Shaping a nanobody against a DinB family protein

Let's begin with an isoleucine. It stands on a helix of our target, a DinB family protein, and offers a branched, water-avoiding side chain for a nanobody to gather around.

Here is the target: MTVDQLIHKLEEIYGGNPWHGASMTGLLSSVPNEHFSLPVSPGEKTISHILEHIIAWRQFAIEKLKENQSFDIPLNTEADWPKPQSSSNPKQYYLDRLNQSQRELLSLLKTKDDTWLNEDTHNKSYKNNYLIQGIVEHDLYHSGQIGIFNSLLVAQNNSN

And here is our starting nanobody: ELQLVESGGGLVQAGGSLTVSCAASGFTSRIKIMGWSRQAPGKERELVAMIFDGGETDYADTVEGRFTISRDNAKNTLYLQMNSLKPEDTAMYYCVAAAKVTPAALFRFDLYWGQGTQVTVSG

Computed backbone of the complex, before any changes:
Amino acid sequence: MTVDQLIHKLEEIYGGNPWHGASMTGLLSSVPNEHFSLPVSPGEKTISHILEHIIAWRQFAIEKLKENQSFDIPLNTEADWPKPQSSSNPKQYYLDRLNQSQRELLSLLKTKDDTWLNEDTHNKSYKNNYLIQGIVEHDLYHSGQIGIFNSLLVAQNNSN
Amino acid sequence: ELQLVESGGGLVQAGGSLTVSCAASGFTSRIKIMGWSRQAPGKERELVAMIFDGGETDYADTVEGRFTISRDNAKNTLYLQMNSLKPEDTAMYYCVAAAKVTPAALFRFDLYWGQGTQVTVSG
């Protein structure tokens, strides 16, 4: 894929596509504020936990785009799955953080050309093309989990 | 339409083991997550184990280390191996699946439930 195609994919998953009507921002806007902190996952995982994980790996890509070569996220650590902070308005808190992440990610990616995509990601065994496609796939996968978690919470509330 | 049928429930002594199964049929290719929920008498449903399409699993603290969820994709069958069973594990066990509302859906899912299988732990 080209840099322009990757930018388009990142924009599409974030802000949406008229054909599907689905986007990360659209999904999060539809989630009631009180659902962000309710445990749904058997292991106490919440929608806010999933959002922290999404933002962490978007930040990983941002740091690699900045050529911060020493930055890494060790798997299965707090850096991989940060604990959510308490917030009285978690929906707006995460939308603001995701908006900031999106602007920075796209701004940095727009400074790159297709030659950069064929360069190795520093300290990794993969190319920068694989890194950015991985962020697209990661966002999609975990946004799907958010959708599932919200569906489970809605079902629980309706049975009450 | 997606159908889920549980089996393998029964009566077991405390400290014993039991495996329950859930056979899925219909549009199983749209399933992104499967899990086991349980409902004890007079209590709300509790999700105790989940398995994601990629094989990642998650467990309630009350069952972690004792229960193992697994899926046989070739048979479209979900399993829950329950070891070291306690009387408080007594419940109706329901299979649940979250499936994409259409093949192209990204973030919208319908939930499908089985009819349940009873597990009773005595002693």

Every structure and outcome you'll hear about is computed, so take each as a plausible prediction that nobody has measured. Numbering runs sequentially along each chain and follows no antibody scheme.

That isoleucine is target Ile148, and the binder meets it with Ile33 from the CDR1 loop and Ala98 and Phe109 from CDR3. Nearby, CDR2 and the framework cover the target loop around Pro42. We compare each mutant with the template, meaning the best design so far.

1. With Phe109→Met introduced, the binder's predicted affinity falls. In the template, this CDR3 ring lies against target Gly144 and Ile148. The mutant cannot be placed reliably, so we have no new contacts to inspect. Glycine leaves a flat patch on a helix, which a rigid ring may cover better than flexible methionine. We keep phenylalanine.

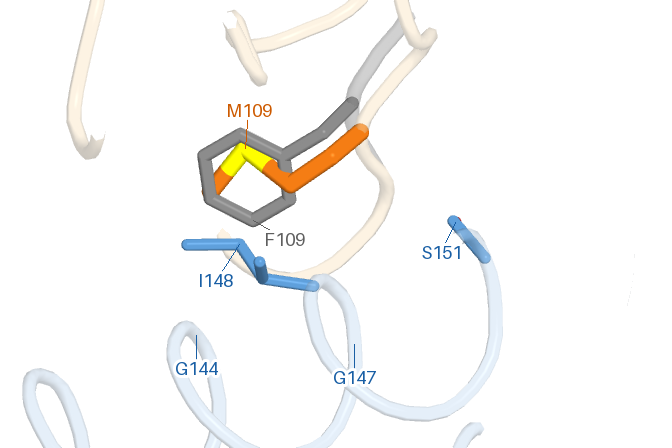
Phe109→Met, with the old side chain in gray, the new in orange, and target Gly144, Gly147, Ile148 and Ser151 in blue. In every panel, a dashed line is a polar contact in that particular model; the text goes by what most predictions agree on, which may be fewer bonds.

2. Phe52→Leu + Tyr59→Val + Leu106→Ile is predicted, relative to the template, to be detrimental to binding. Beforehand, in CDR2, Phe52 rests on target Gln145 and Tyr59 shares a backbone hydrogen bond with target Gly43, while Leu106 in CDR3 meets target Ala22. Afterward, no dependable arrangement emerges. We can't divide the blame, and none of the three goes forward.

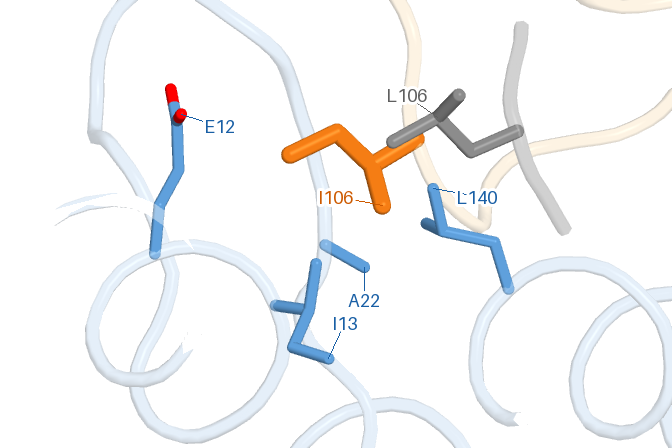
Leu106→Ile beside target Glu12, Ile13, Ala22 and Leu140.

3. The Asp58→Tyr mutant is predicted to bind less avidly than the template. This CDR2 aspartate sits against target Pro42, and with tyrosine the binder's placement becomes uncertain. Perhaps a bulky ring is hard to accommodate so close to the target loop. Aspartate stays.

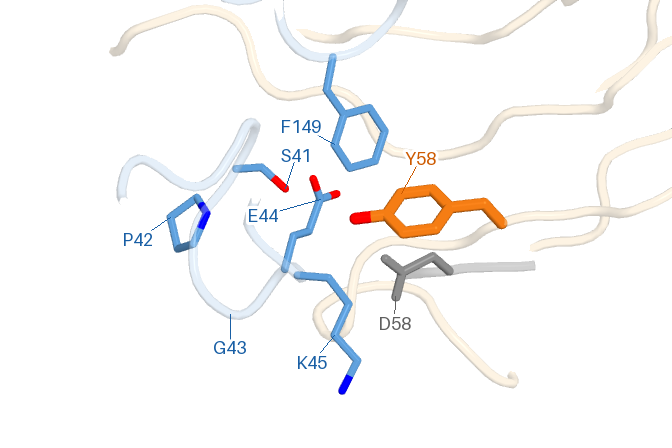
Asp58→Tyr with target residues Ser41 through Lys45, and Phe149.

4. Carrying Leu111→Val, the modelled complex appears far more stable than the template. Leucine, late in CDR3, contacts target Ser151 and Leu152. Valine keeps both and adds Ala155, while elsewhere binder Phe107 gains target Gly144. Notice that the smaller residue has the wider set of neighbors. My reading is that its compact shape lets CDR3 settle more closely along the helix. This becomes our template.

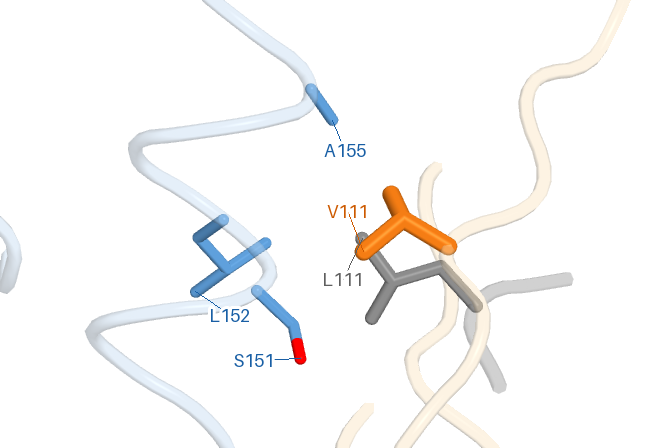
Leu111→Val beside target Ser151, Leu152 and Ala155.

5. Per the model, Lys32→Asn + Ile33→Val + Leu106→Gln probably enhances recognition of the target. In CDR1, position 32 only grazes target Ile148 before and after, and position 33 keeps Ile148 but gives up Leu152. In CDR3, glutamine brushes target Leu140 and Gly144, as leucine does, and also Ala22. Elsewhere, binder Phe52 gains target Ile148, and binder Glu56 gains a hydrogen bond to target Gln145. Those indirect changes may explain the benefit, though no single mutation can claim it. All three enter the template.

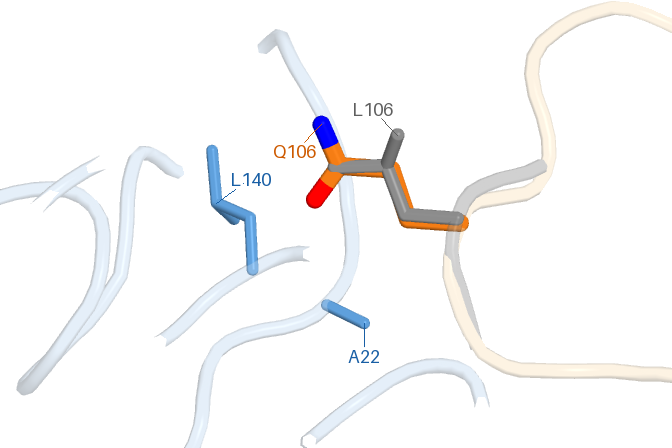
Leu106→Gln beside target Ala22 and Leu140.

6. We assess Phe107→Leu, and the binder is predicted to underperform the template badly. This CDR3 ring nestles among target Ala22, Ser23, Leu27, Leu140, Ser143 and Gly144. Leucine retains only Ser23 and Leu140 and picks up Ile13. The binder shifts, making some new contacts but separating its Phe52 from target Ile148 and breaking its Glu56 hydrogen bond to target Tyr141. Being hydrophobic is apparently not enough to fill this pocket, so we keep the ring.

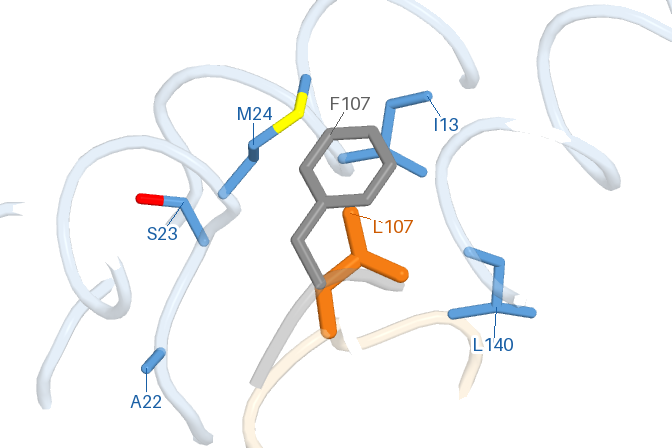
Phe107→Leu near target Ile13, Ala22, Ser23, Met24 and Leu140, with the old binder laid onto the new pose.

7. With Ala98→Ser introduced, computed affinity falls sharply. Alanine's methyl group, in CDR3, presses against target Ile148, whereas serine hardly reaches it. The binder moves, losing hydrogen bonds from its Glu56 to target Gln145 and from its Phe109 backbone to target Ser151. A hydroxyl is probably costly to bury against such an oily surface. We retain alanine.

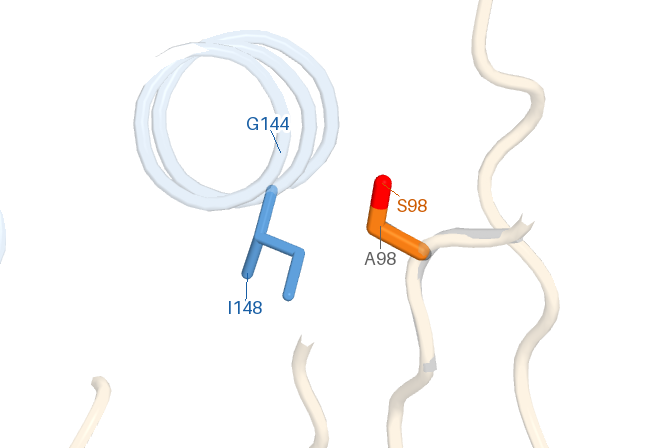
Ala98→Ser near target Gly144 and Ile148, with the old binder overlaid on the new pose.

8. Asp58→Ala is expected to weaken binding relative to the template. By now this CDR2 aspartate hydrogen-bonds to target Ser41 and the backbone of Gly43, besides leaning on Pro42. Alanine loses those bonds and merely skims the proline. Since both a larger and a smaller replacement fare worse, I infer that this loop favors a short hydrogen-bond acceptor. Aspartate remains.

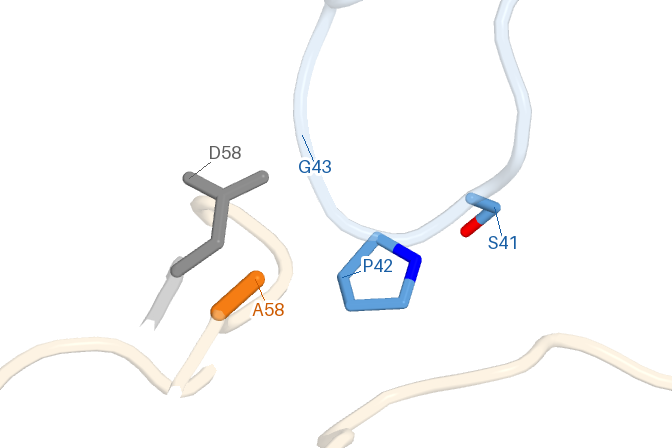
Asp58→Ala beside target Ser41, Pro42 and Gly43.

9. The Glu56→Asn + Gln106→Val + Phe107→Gly mutant is expected to bind far less avidly than the template. In CDR2, asparagine loses glutamate's hydrogen bonds to target Tyr141 and Gln145. In CDR3, glycine leaves only faint contact with the ring's pocket, and valine meets target Glu12 and Ile13 as the binder adopts a different pose. Emptying the pocket is a plausible cause, but it isn't isolated here. The template stands.

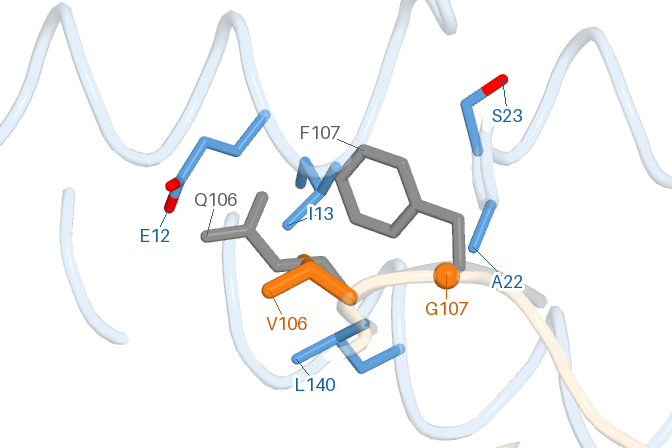
Gln106→Val + Phe107→Gly near target Glu12, Ile13, Ala22, Ser23 and Leu140, with the old binder laid onto the new pose.

10. Carrying Tyr59→Ile, the predicted complex appears about as stable as the template. Either residue at this CDR2 position makes only glancing contact with target Pro42 and Gly43, which suggests that the ring contributes little to the interface. With no clear gain, we stay with tyrosine.

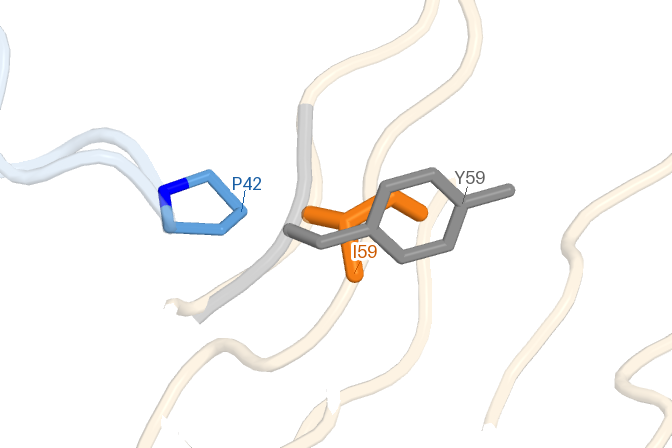
Tyr59→Ile beside target Pro42.

11. Per the model, Asn32→Met probably impairs recognition. Both side chains sit at the fringe of target Ile148, so the local CDR1 contacts don't explain it. Farther away, binder Met50 trades target Ser41 for Phe149, and binder Arg45 gains a backbone hydrogen bond to target Gln156. Meanwhile binder Phe52 and Glu56 both let go of target Gln145, which may be the cost. We keep asparagine.

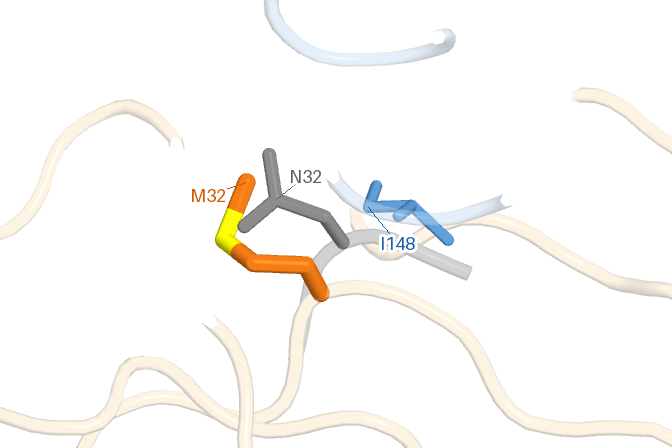
Asn32→Met beside target Ile148.

12. We assess Glu56→His + Val96→Ile + Phe107→Tyr, and in the prediction the binder underperforms the template. Histidine has no lasting contact to replace glutamate's hydrogen bonds with target Tyr141 and Gln145. Isoleucine, in CDR3, firms up a marginal contact with target Leu152, while tyrosine keeps most of the pocket but loses target Leu140. The losses seem to outweigh the gain, though we can't separate their effects. We adopt none of these.

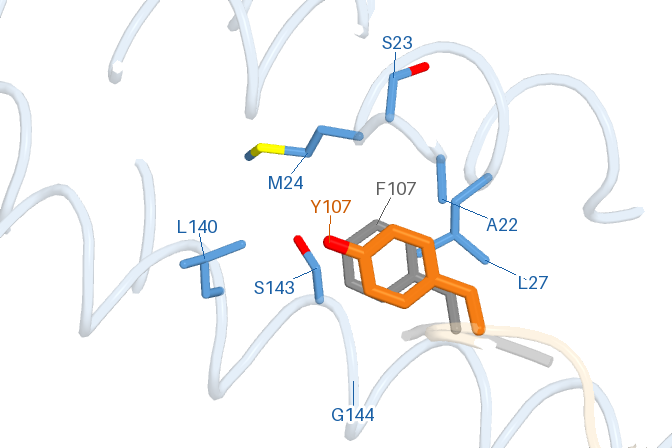
Phe107→Tyr among target Ala22, Ser23, Met24, Leu27, Leu140, Ser143 and Gly144.

13. With Asn32→Ser + Glu56→Ala + Val111→Leu introduced, predicted affinity drops steeply. Serine, like asparagine, scarcely meets target Ile148. Alanine cannot make glutamate's hydrogen bonds, and leucine gives up target Ala155. Binder Leu47 and Met50 also lose target Pro42 and Ser41, respectively. Because we are undoing the mutation isolated in mutant 4, leucine probably contributes, although the missing hydrogen bonds may matter too. The template is unchanged.

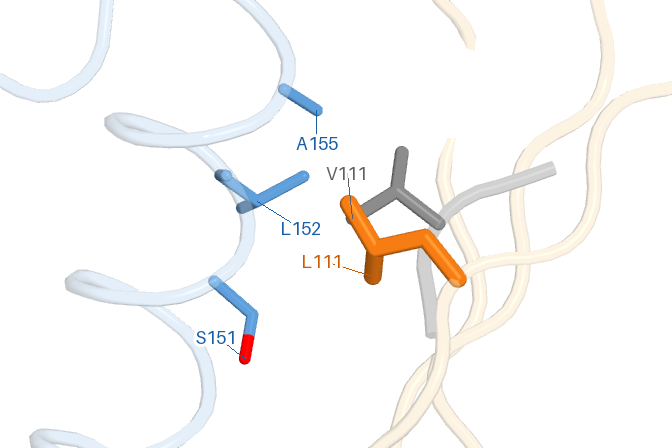
Val111→Leu beside target Ser151, Leu152 and Ala155.

14. Phe52→Gln + Ala98→Leu + Phe107→Asp is predicted, relative to the template, to be highly detrimental to binding. In the template, binder Phe52 and Ala98 both bear on target Ile148, and binder Phe107 fills its pocket. The mutant has no trustworthy pose, so we can only reason from chemistry: glutamine removes an aromatic face, leucine may crowd a tight spot, and aspartate brings charge to a largely nonpolar hollow. We leave all three behind.

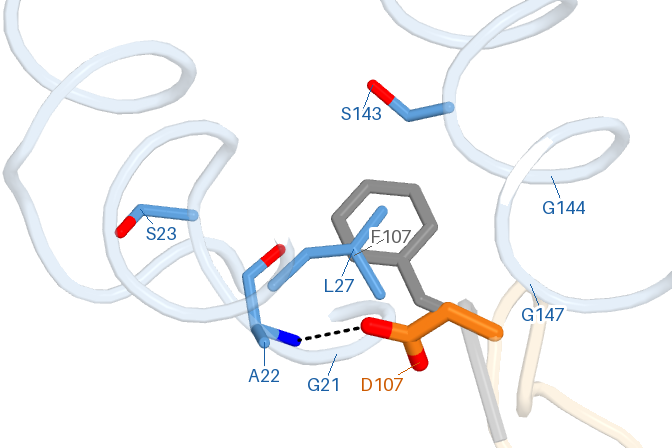
Phe107→Asp among target Gly21, Ala22, Ser23, Leu27, Ser143, Gly144 and Gly147.

15. The Val33→Tyr mutant is predicted to bind more avidly than the template. Valine in CDR1 reaches only target Ile148, while tyrosine spans Ile148 and Leu152. Binder Met50 and Phe52 also gain target Phe149, although binder Ala60 loses target Pro42. The broad ring plausibly completes a hydrophobic cluster over the helix. Isoleucine can reach Leu152 too, and we have no direct comparison between it and tyrosine. Tyrosine joins the template.

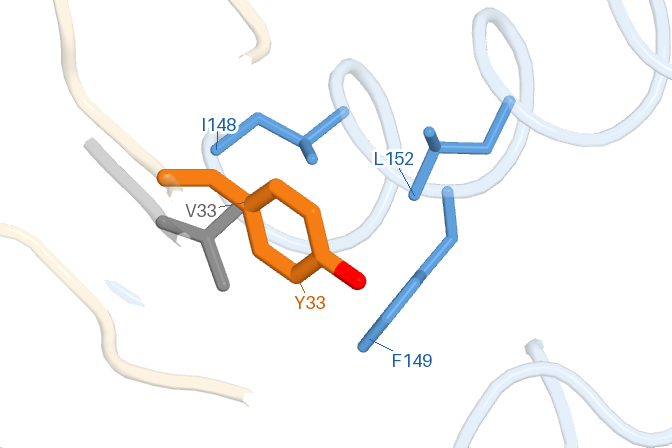
Val33→Tyr beside target Ile148, Phe149 and Leu152.

16. Carrying Phe52→Leu + Ala104→Asn + Asp110→Glu, the computed complex appears less stable than the template. The CDR2 phenylalanine covers target Gln145, Ile148 and Phe149, but leucine holds only Gln145, even as binder Tyr33 picks up Phe149. Neither CDR3 position, 104 or 110, steadily engages the target before or after. The lost ring is the natural suspect, though effects on loop shape remain possible. We keep the template.

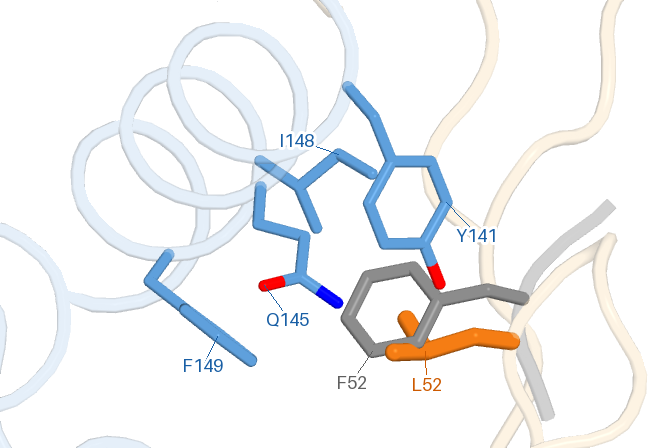
Phe52→Leu beside target Tyr141, Gln145, Ile148 and Phe149.

Our best design, then, is mutant 15. It carries Lys32→Asn + Ile33→Tyr + Leu106→Gln + Leu111→Val relative to the start, and it is predicted to bind far better, with a confidently modelled interface.

Here is its sequence: ELQLVESGGGLVQAGGSLTVSCAASGFTSRINYMGWSRQAPGKERELVAMIFDGGETDYADTVEGRFTISRDNAKNTLYLQMNSLKPEDTAMYYCVAAAKVTPAAQFRFDVYWGQGTQVTVSG

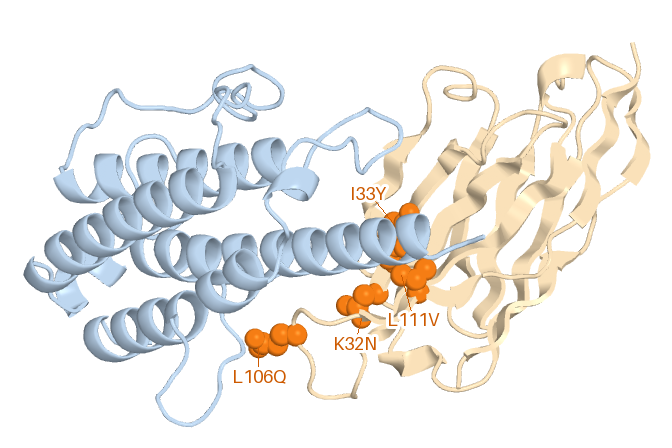
The whole final complex, with the target pale blue, the binder pale orange, and side chains that differ from the start as orange spheres.

So what does this target want? Around its Ile148, the predictions favor close nonpolar cover: aromatic rings at binder positions 33, 52 and 109, and a small alanine at 98. Farther along the helix, by target Ala155, they prefer compact valine at binder position 111. For the pocket between target Ala22 and Gly144, they favor phenylalanine at binder position 107.

They also favor two polar anchors, binder Glu56 reaching target Tyr141 and Gln145, and binder Asp58 holding the target loop around Pro42, with binder Leu47 and Met50 alongside. Binder position 59 tolerates isoleucine, but light contact is no promise of freedom, as methionine at 32 shows.

As for what to avoid in the binder, the predictions argue against shrinking the ring at 107, adding a hydroxyl at 98, restoring leucine at 111, putting methionine at 109 or replacing the aspartate at 58. More tentatively, since these changes only come in combinations, they advise against giving up the ring at 52 or the glutamate at 56.